# Side-chain swaps in a nanobody against an ATP synthase subunit

The starting design is a nanobody modelled against an ATP synthase subunit from *Ketogulonicigenium vulgare*, possibly a single domain of it.

Starting design: QVQLVESGGGSVQAGGSLRLSCAASGSTLSNYVVGWFRQAPGKEREGVAALGPRFGLTYYADSVKGRFTVSLDNAKNTVYLQMNSLKPEDTALYYCAAIRYTNHQEVGDDSFDYWGQGTQVTVSA

Target: MWAGDGNRSLEVRVSFDRLYAYKPEVLLSLAAVDSAREQNLRYDLRVKDVDTNGFTIHFATWSDTRISLATVSWFAFGTAQ

Residues are numbered sequentially along each chain, without an antibody scheme. Every structure and binding outcome here comes from computational prediction, not measurement.

The binder's CDR3 loop runs along the end of a target strand, where Q105, V107 and D109 pair backbone to backbone with target A76 and G78. Binder V33, A50, L57, Y59, Y101, V107 and F112 surround the aromatic rings of target F75 and F77. Nearby, binder E106, D110 and S111 meet the target loop carrying R18.

Each step alters the working design, the best binder so far.

## Step 1: G108D

Problem: What happens when this CDR3 glycine becomes aspartate?

Solution: G108D is predicted to weaken binding and is dropped. Glycine only grazes target R18, Y20, F77 and G78. The variant cannot be placed reliably, so its contacts offer no explanation.

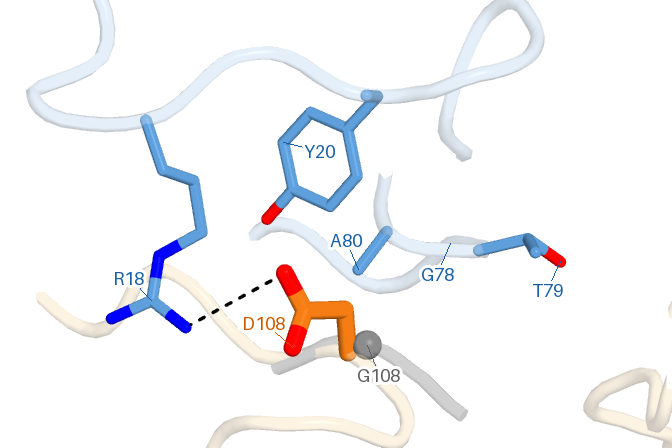
G108D near target R18, Y20 and A80, with the old side chain gray, the new one orange and target residues blue. Throughout, dashed lines are the polar contacts of just the one model drawn; the text goes by what most predictions agree on, which may be fewer bonds.

## Step 2: D109P and F112R

Problem: How do proline and arginine fare late in CDR3?

Solution: D109P with F112R is expected to hurt greatly, and neither stays. D109 hydrogen-bonds to the backbone of target G78 and A80, while F112 rests on target F77. The new pose is uncertain, but proline lacks a backbone hydrogen-bond donor, and arginine may suit a nonpolar patch poorly.

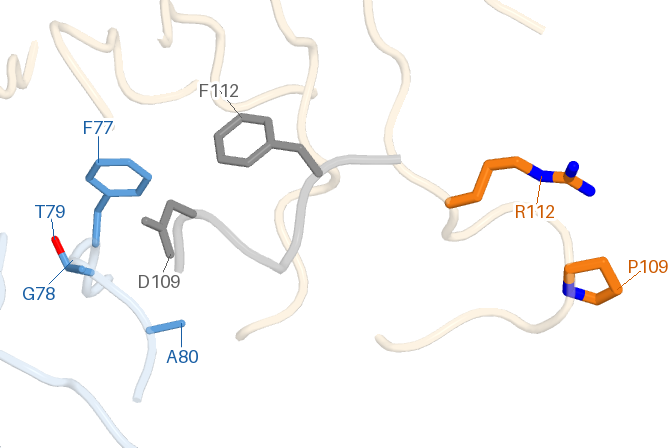
D109P and F112R, laid onto the earlier pose, beside target F77 through A80.

## Step 3: Q105I and E106L

Problem: What if two polar CDR3 residues turn hydrophobic?

Solution: Q105I with E106L is computed to be highly unfavorable and is discarded. Q105 pairs with target A76, and E106 hydrogen-bonds to the backbone of target D17 and R18. Leucine's side chain cannot make such bonds, a possible cause, though no dependable pose emerges.

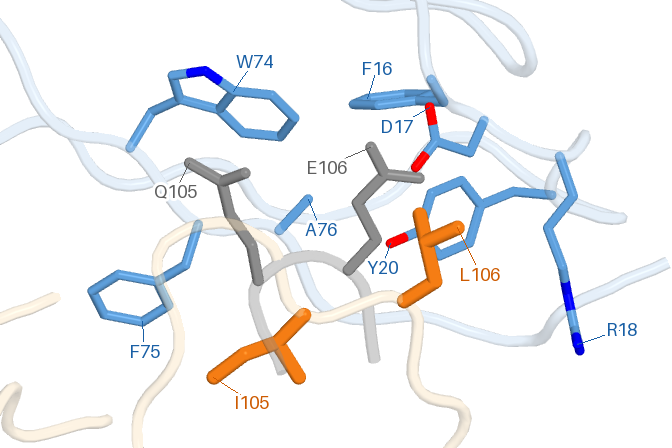
Q105I and E106L with target D17, R18, W74 and A76.

## Step 4: Y101W and V107N

Problem: What do a larger ring and a small amide do in CDR3?

Solution: Y101W with V107N is predicted to weaken binding sharply, so both are dropped. Y101 touches target F75, and V107 lies against target F75 and F77. Burying polar asparagine there may be costly, or tryptophan may crowd the site; the variant's placement is unresolved.

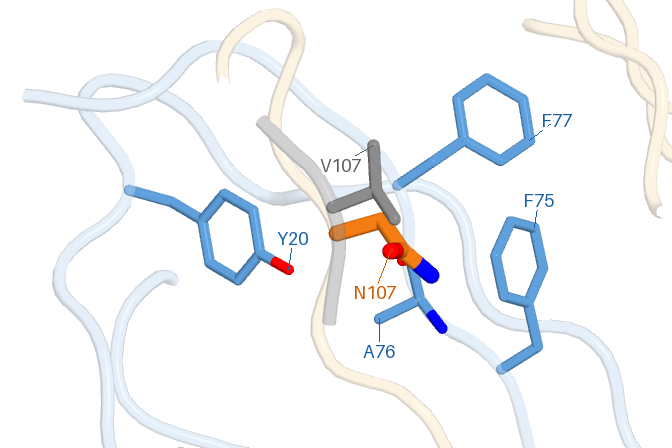
V107N among target Y20, F75, A76 and F77.

## Step 5: H104N

Problem: How does asparagine compare with this CDR3 histidine?

Solution: H104N is expected to help and enters the working design. Histidine has no lasting contact. Asparagine settles against target W74, pairs with its backbone and adds side-chain hydrogen bonds. The compact amide probably lets CDR3 follow the target strand further.

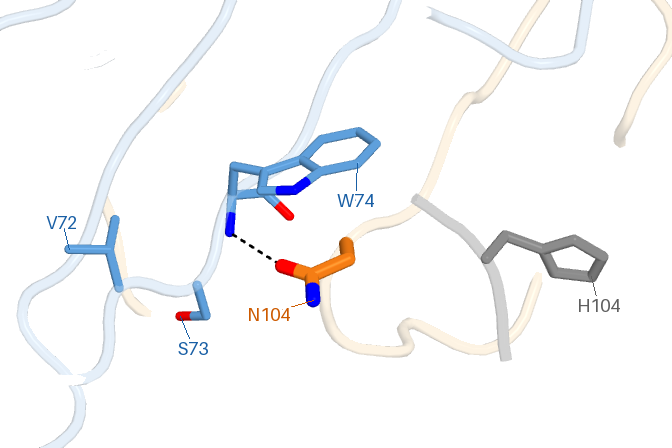
H104N beside target V72, S73 and W74, with the old binder laid onto the new pose.

## Step 6: G52L and E106Q

Problem: What follows from adding leucine to CDR2 and neutralizing a CDR3 acid?

Solution: G52L with E106Q is predicted to strengthen binding, and both carry forward. L52 reaches target F75, where glycine made no stable contact. Q106 keeps the bonds to the backbone of target D17 and R18 without putting a negative charge near D17. Either change could account for the gain, which comes although binder L57 leaves target F75 and binder S111 releases target R18.

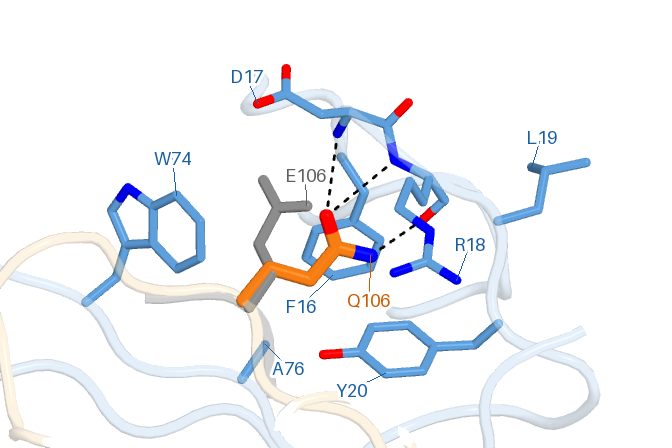
E106Q with target F16, D17, R18, Y20 and W74.

## Step 7: Q105V and Q106E

Problem: What if valine takes position 105 while glutamate returns to 106?

Solution: Q105V with Q106E is expected to hurt badly and is set aside. Q105 now pairs with target W74 and A76 and leans on target F75. Valine might disturb that fit, and glutamate might repel target D17, but there is no trustworthy pose to check.

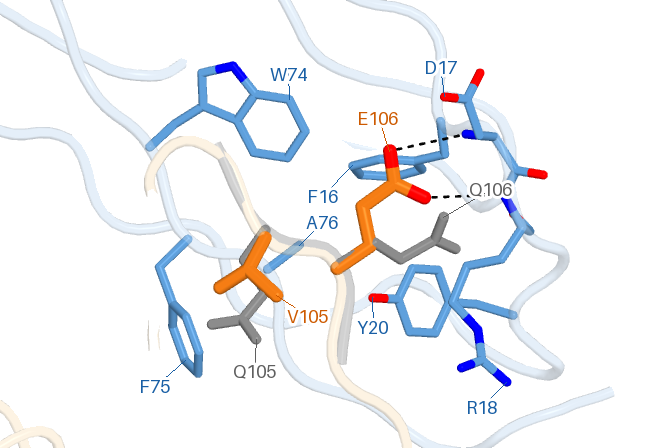
Q105V and Q106E near target D17, R18, W74 and F75.

## Step 8: G108D

Problem: How does aspartate at 108 fare in the current working design?

Solution: G108D is now computed to be favorable and is kept. Where glycine skimmed the surface, aspartate forms a salt bridge with target R18 and touches target A80. Binder Q106 and S111 gain hydrogen bonds to R18, while binder D109 loses its pairing with target G78. The swaps adopted since step 1 may position the loop so the charges can meet.

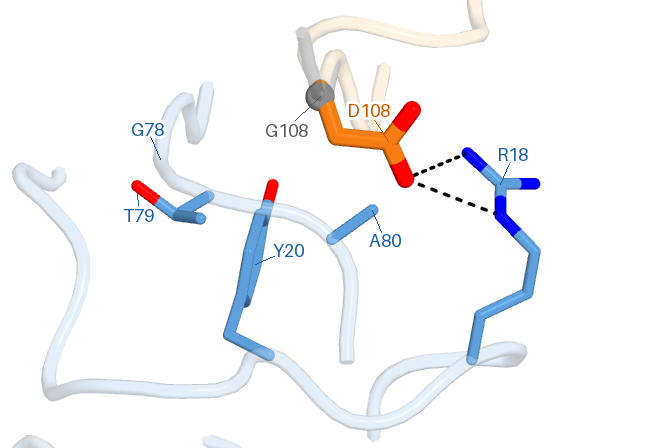
G108D beside target R18, Y20 and A80.

## Step 9: S111Y

Problem: What does tyrosine do in place of this CDR3 serine?

Solution: S111Y is predicted to weaken binding greatly, so serine stays. Its hydrogen bond to target R18 gives way to simple packing. A small hydroxyl side chain seems to fit beside that arginine better than a bulky ring.

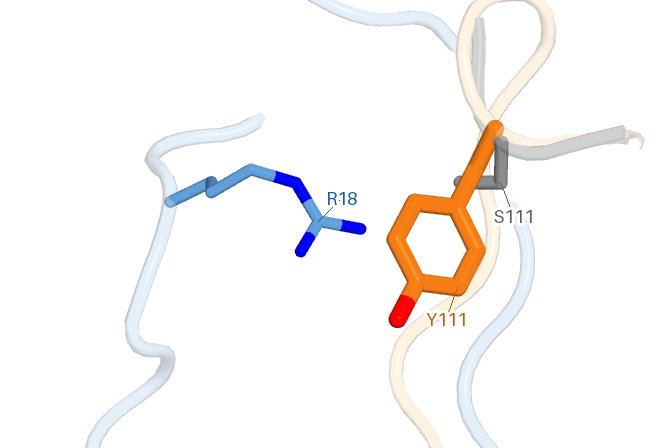
S111Y next to target R18.

## Step 10: S30R and D109E

Problem: What comes of arginine in CDR1 and a longer acid in CDR3?

Solution: S30R with D109E leaves predicted binding about the same and is not adopted. Neither residue at binder position 30 steadily engages the target. E109 retains the bond to target A80's backbone and adds packing on target T79 and A80, without evident benefit.

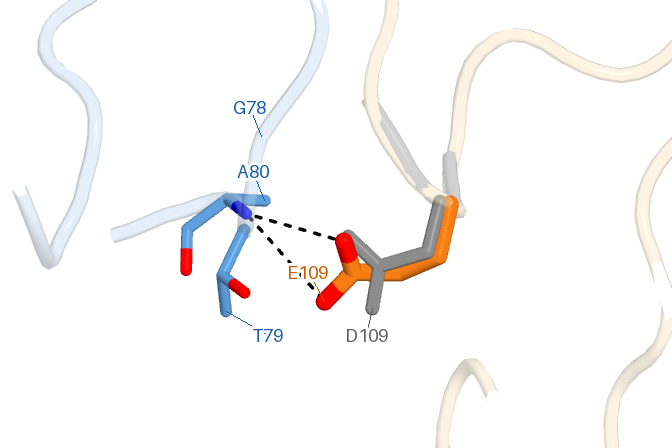
D109E beside target G78, T79 and A80.

## Step 11: D109E

Problem: What does the longer acid do alone?

Solution: D109E is computed to be roughly neutral, and aspartate remains. The same packing on target T79 and A80 appears, so more contact need not improve a design. This also suggests that S30R contributed little.

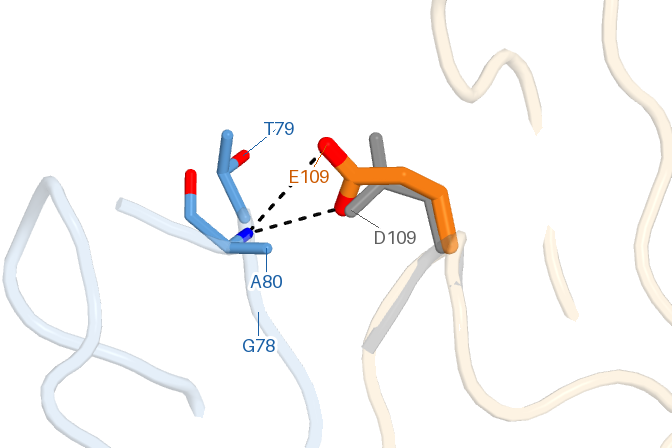
D109E with target G78 through A80.

## Step 12: N103P and Q106E

Problem: How does CDR3 respond to proline at 103 and glutamate at 106?

Solution: N103P with Q106E is expected to hurt substantially, and both are dropped. N103 rests on target S73, which proline merely brushes. E106 gains a salt bridge with target R18 but sits near negatively charged target D17. Repulsion or proline's rigidity could be responsible.

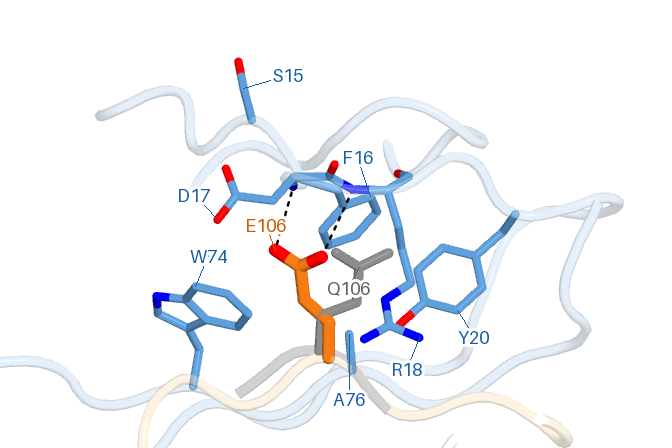
Q106E among target F16, D17, R18 and W74.

## Step 13: Y59I and Q106I

Problem: What if isoleucine goes into both CDR2 and CDR3?

Solution: Y59I with Q106I is computed to be strongly unfavorable and is discarded. Y59 covers target E25 and F77, while Q106 hydrogen-bonds to the target loop. Isoleucine offers neither the broad ring nor the amide, and without a credible pose either loss is a plausible cause.

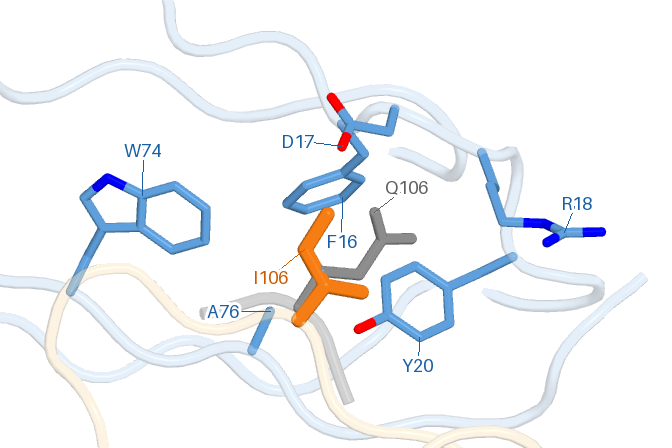
Q106I near target D17, R18, Y20 and W74.

## Step 14: L57Q and Y101M

Problem: What is the effect of glutamine in CDR2 with methionine in CDR3?

Solution: L57Q with Y101M is expected to make little difference, so the working design stands. Q57 still meets target L27, and M101 target F75, suggesting some tolerance at both sites. Binder N104 loses a hydrogen bond to target W74 but picks up target S73.

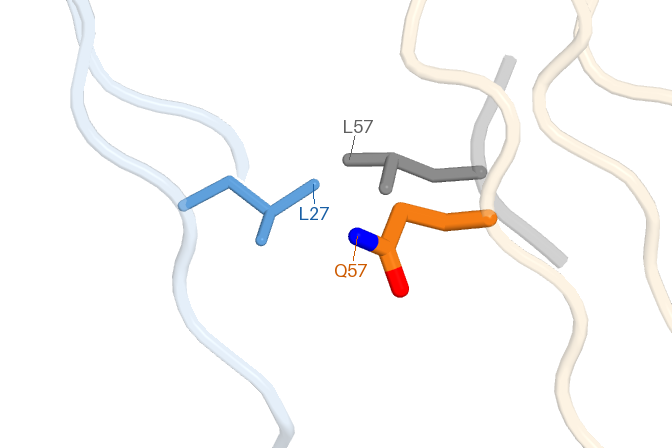
L57Q beside target L27.

## Step 15: N103P

Problem: What does proline at 103 do by itself?

Solution: N103P leaves predicted binding essentially unchanged and is not kept. Its contact with target S73 fades, while binder N104 gains one there. Since proline is tolerated, Q106E is the likelier cause of the loss in step 12.

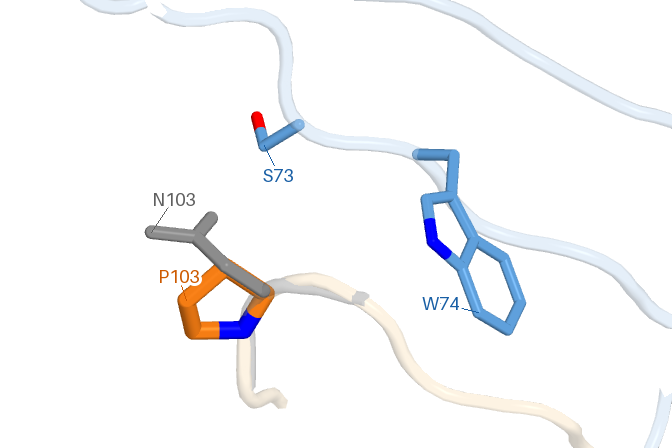
N103P next to target S73 and W74.

## Step 16: Q105E and D109E

Problem: How do glutamates fare at these CDR3 positions?

Solution: Q105E with D109E is predicted to weaken binding markedly, and neither stays. E105 keeps its contacts with target F75 and A76 but loses backbone pairing with target W74. Binder S111 also lets go of target R18. E109 sits as in step 11, where it was neutral, which points to the new charge at 105.

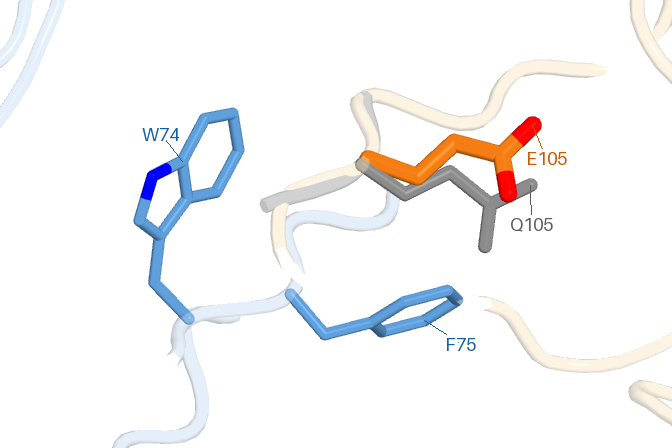
Q105E beside target W74 and F75.

## Step 17: L57T and D110N

Problem: What about a smaller CDR2 residue and an amide for a CDR3 acid?

Solution: L57T with D110N is expected to help, and both are adopted. Threonine has less contact with target L27 than leucine, and position 110 only grazes target A80 either way. The contacts do not explain the gain, and neither swap can be credited alone.

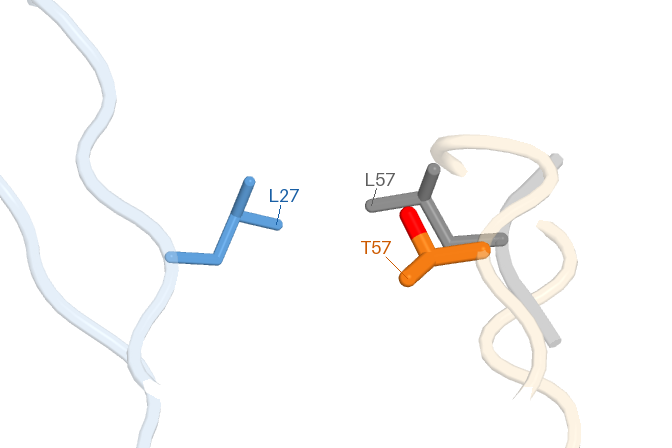
L57T next to target L27.

## The final design

The best design carries G52L, L57T, H104N, E106Q, G108D and D110N. It is predicted to bind far better than the start, with a confidently modelled interface.

Final sequence: QVQLVESGGGSVQAGGSLRLSCAASGSTLSNYVVGWFRQAPGKEREGVAALLPRFGTTYYADSVKGRFTVSLDNAKNTVYLQMNSLKPEDTALYYCAAIRYTNNQQVDDNSFDYWGQGTQVTVSA

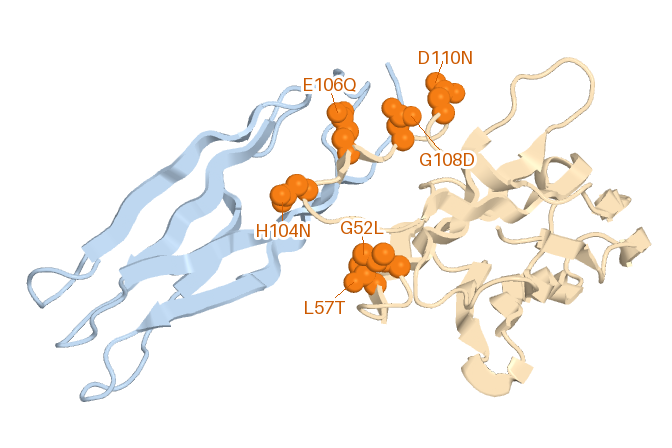
The final complex, with the target pale blue, the binder pale orange and side chains that differ from the start as orange spheres.

## What this target wants

The predictions favor a CDR3 whose backbone pairs with target W74, A76 and G78, using asparagine at binder position 104, glutamine at 105 and valine at 107. They also favor nonpolar or aromatic cover over target F75 and F77, supplied by binder V33, A50, L52, Y59, Y101, V107 and F112.

At the target's D17 and R18 loop, charge placement appears decisive. The preferred binder has neutral glutamine at 106, small serine at 111 and, with L52, N104 and Q106 in place, aspartate at 108.

The predictions disfavor glutamate at binder positions 105 and 106 and a bulky ring at 111. Branched hydrophobic residues at 105 or 106, asparagine at 107, proline at 109 and arginine at 112 also look risky, though each appears only in paired swaps whose effects cannot be separated.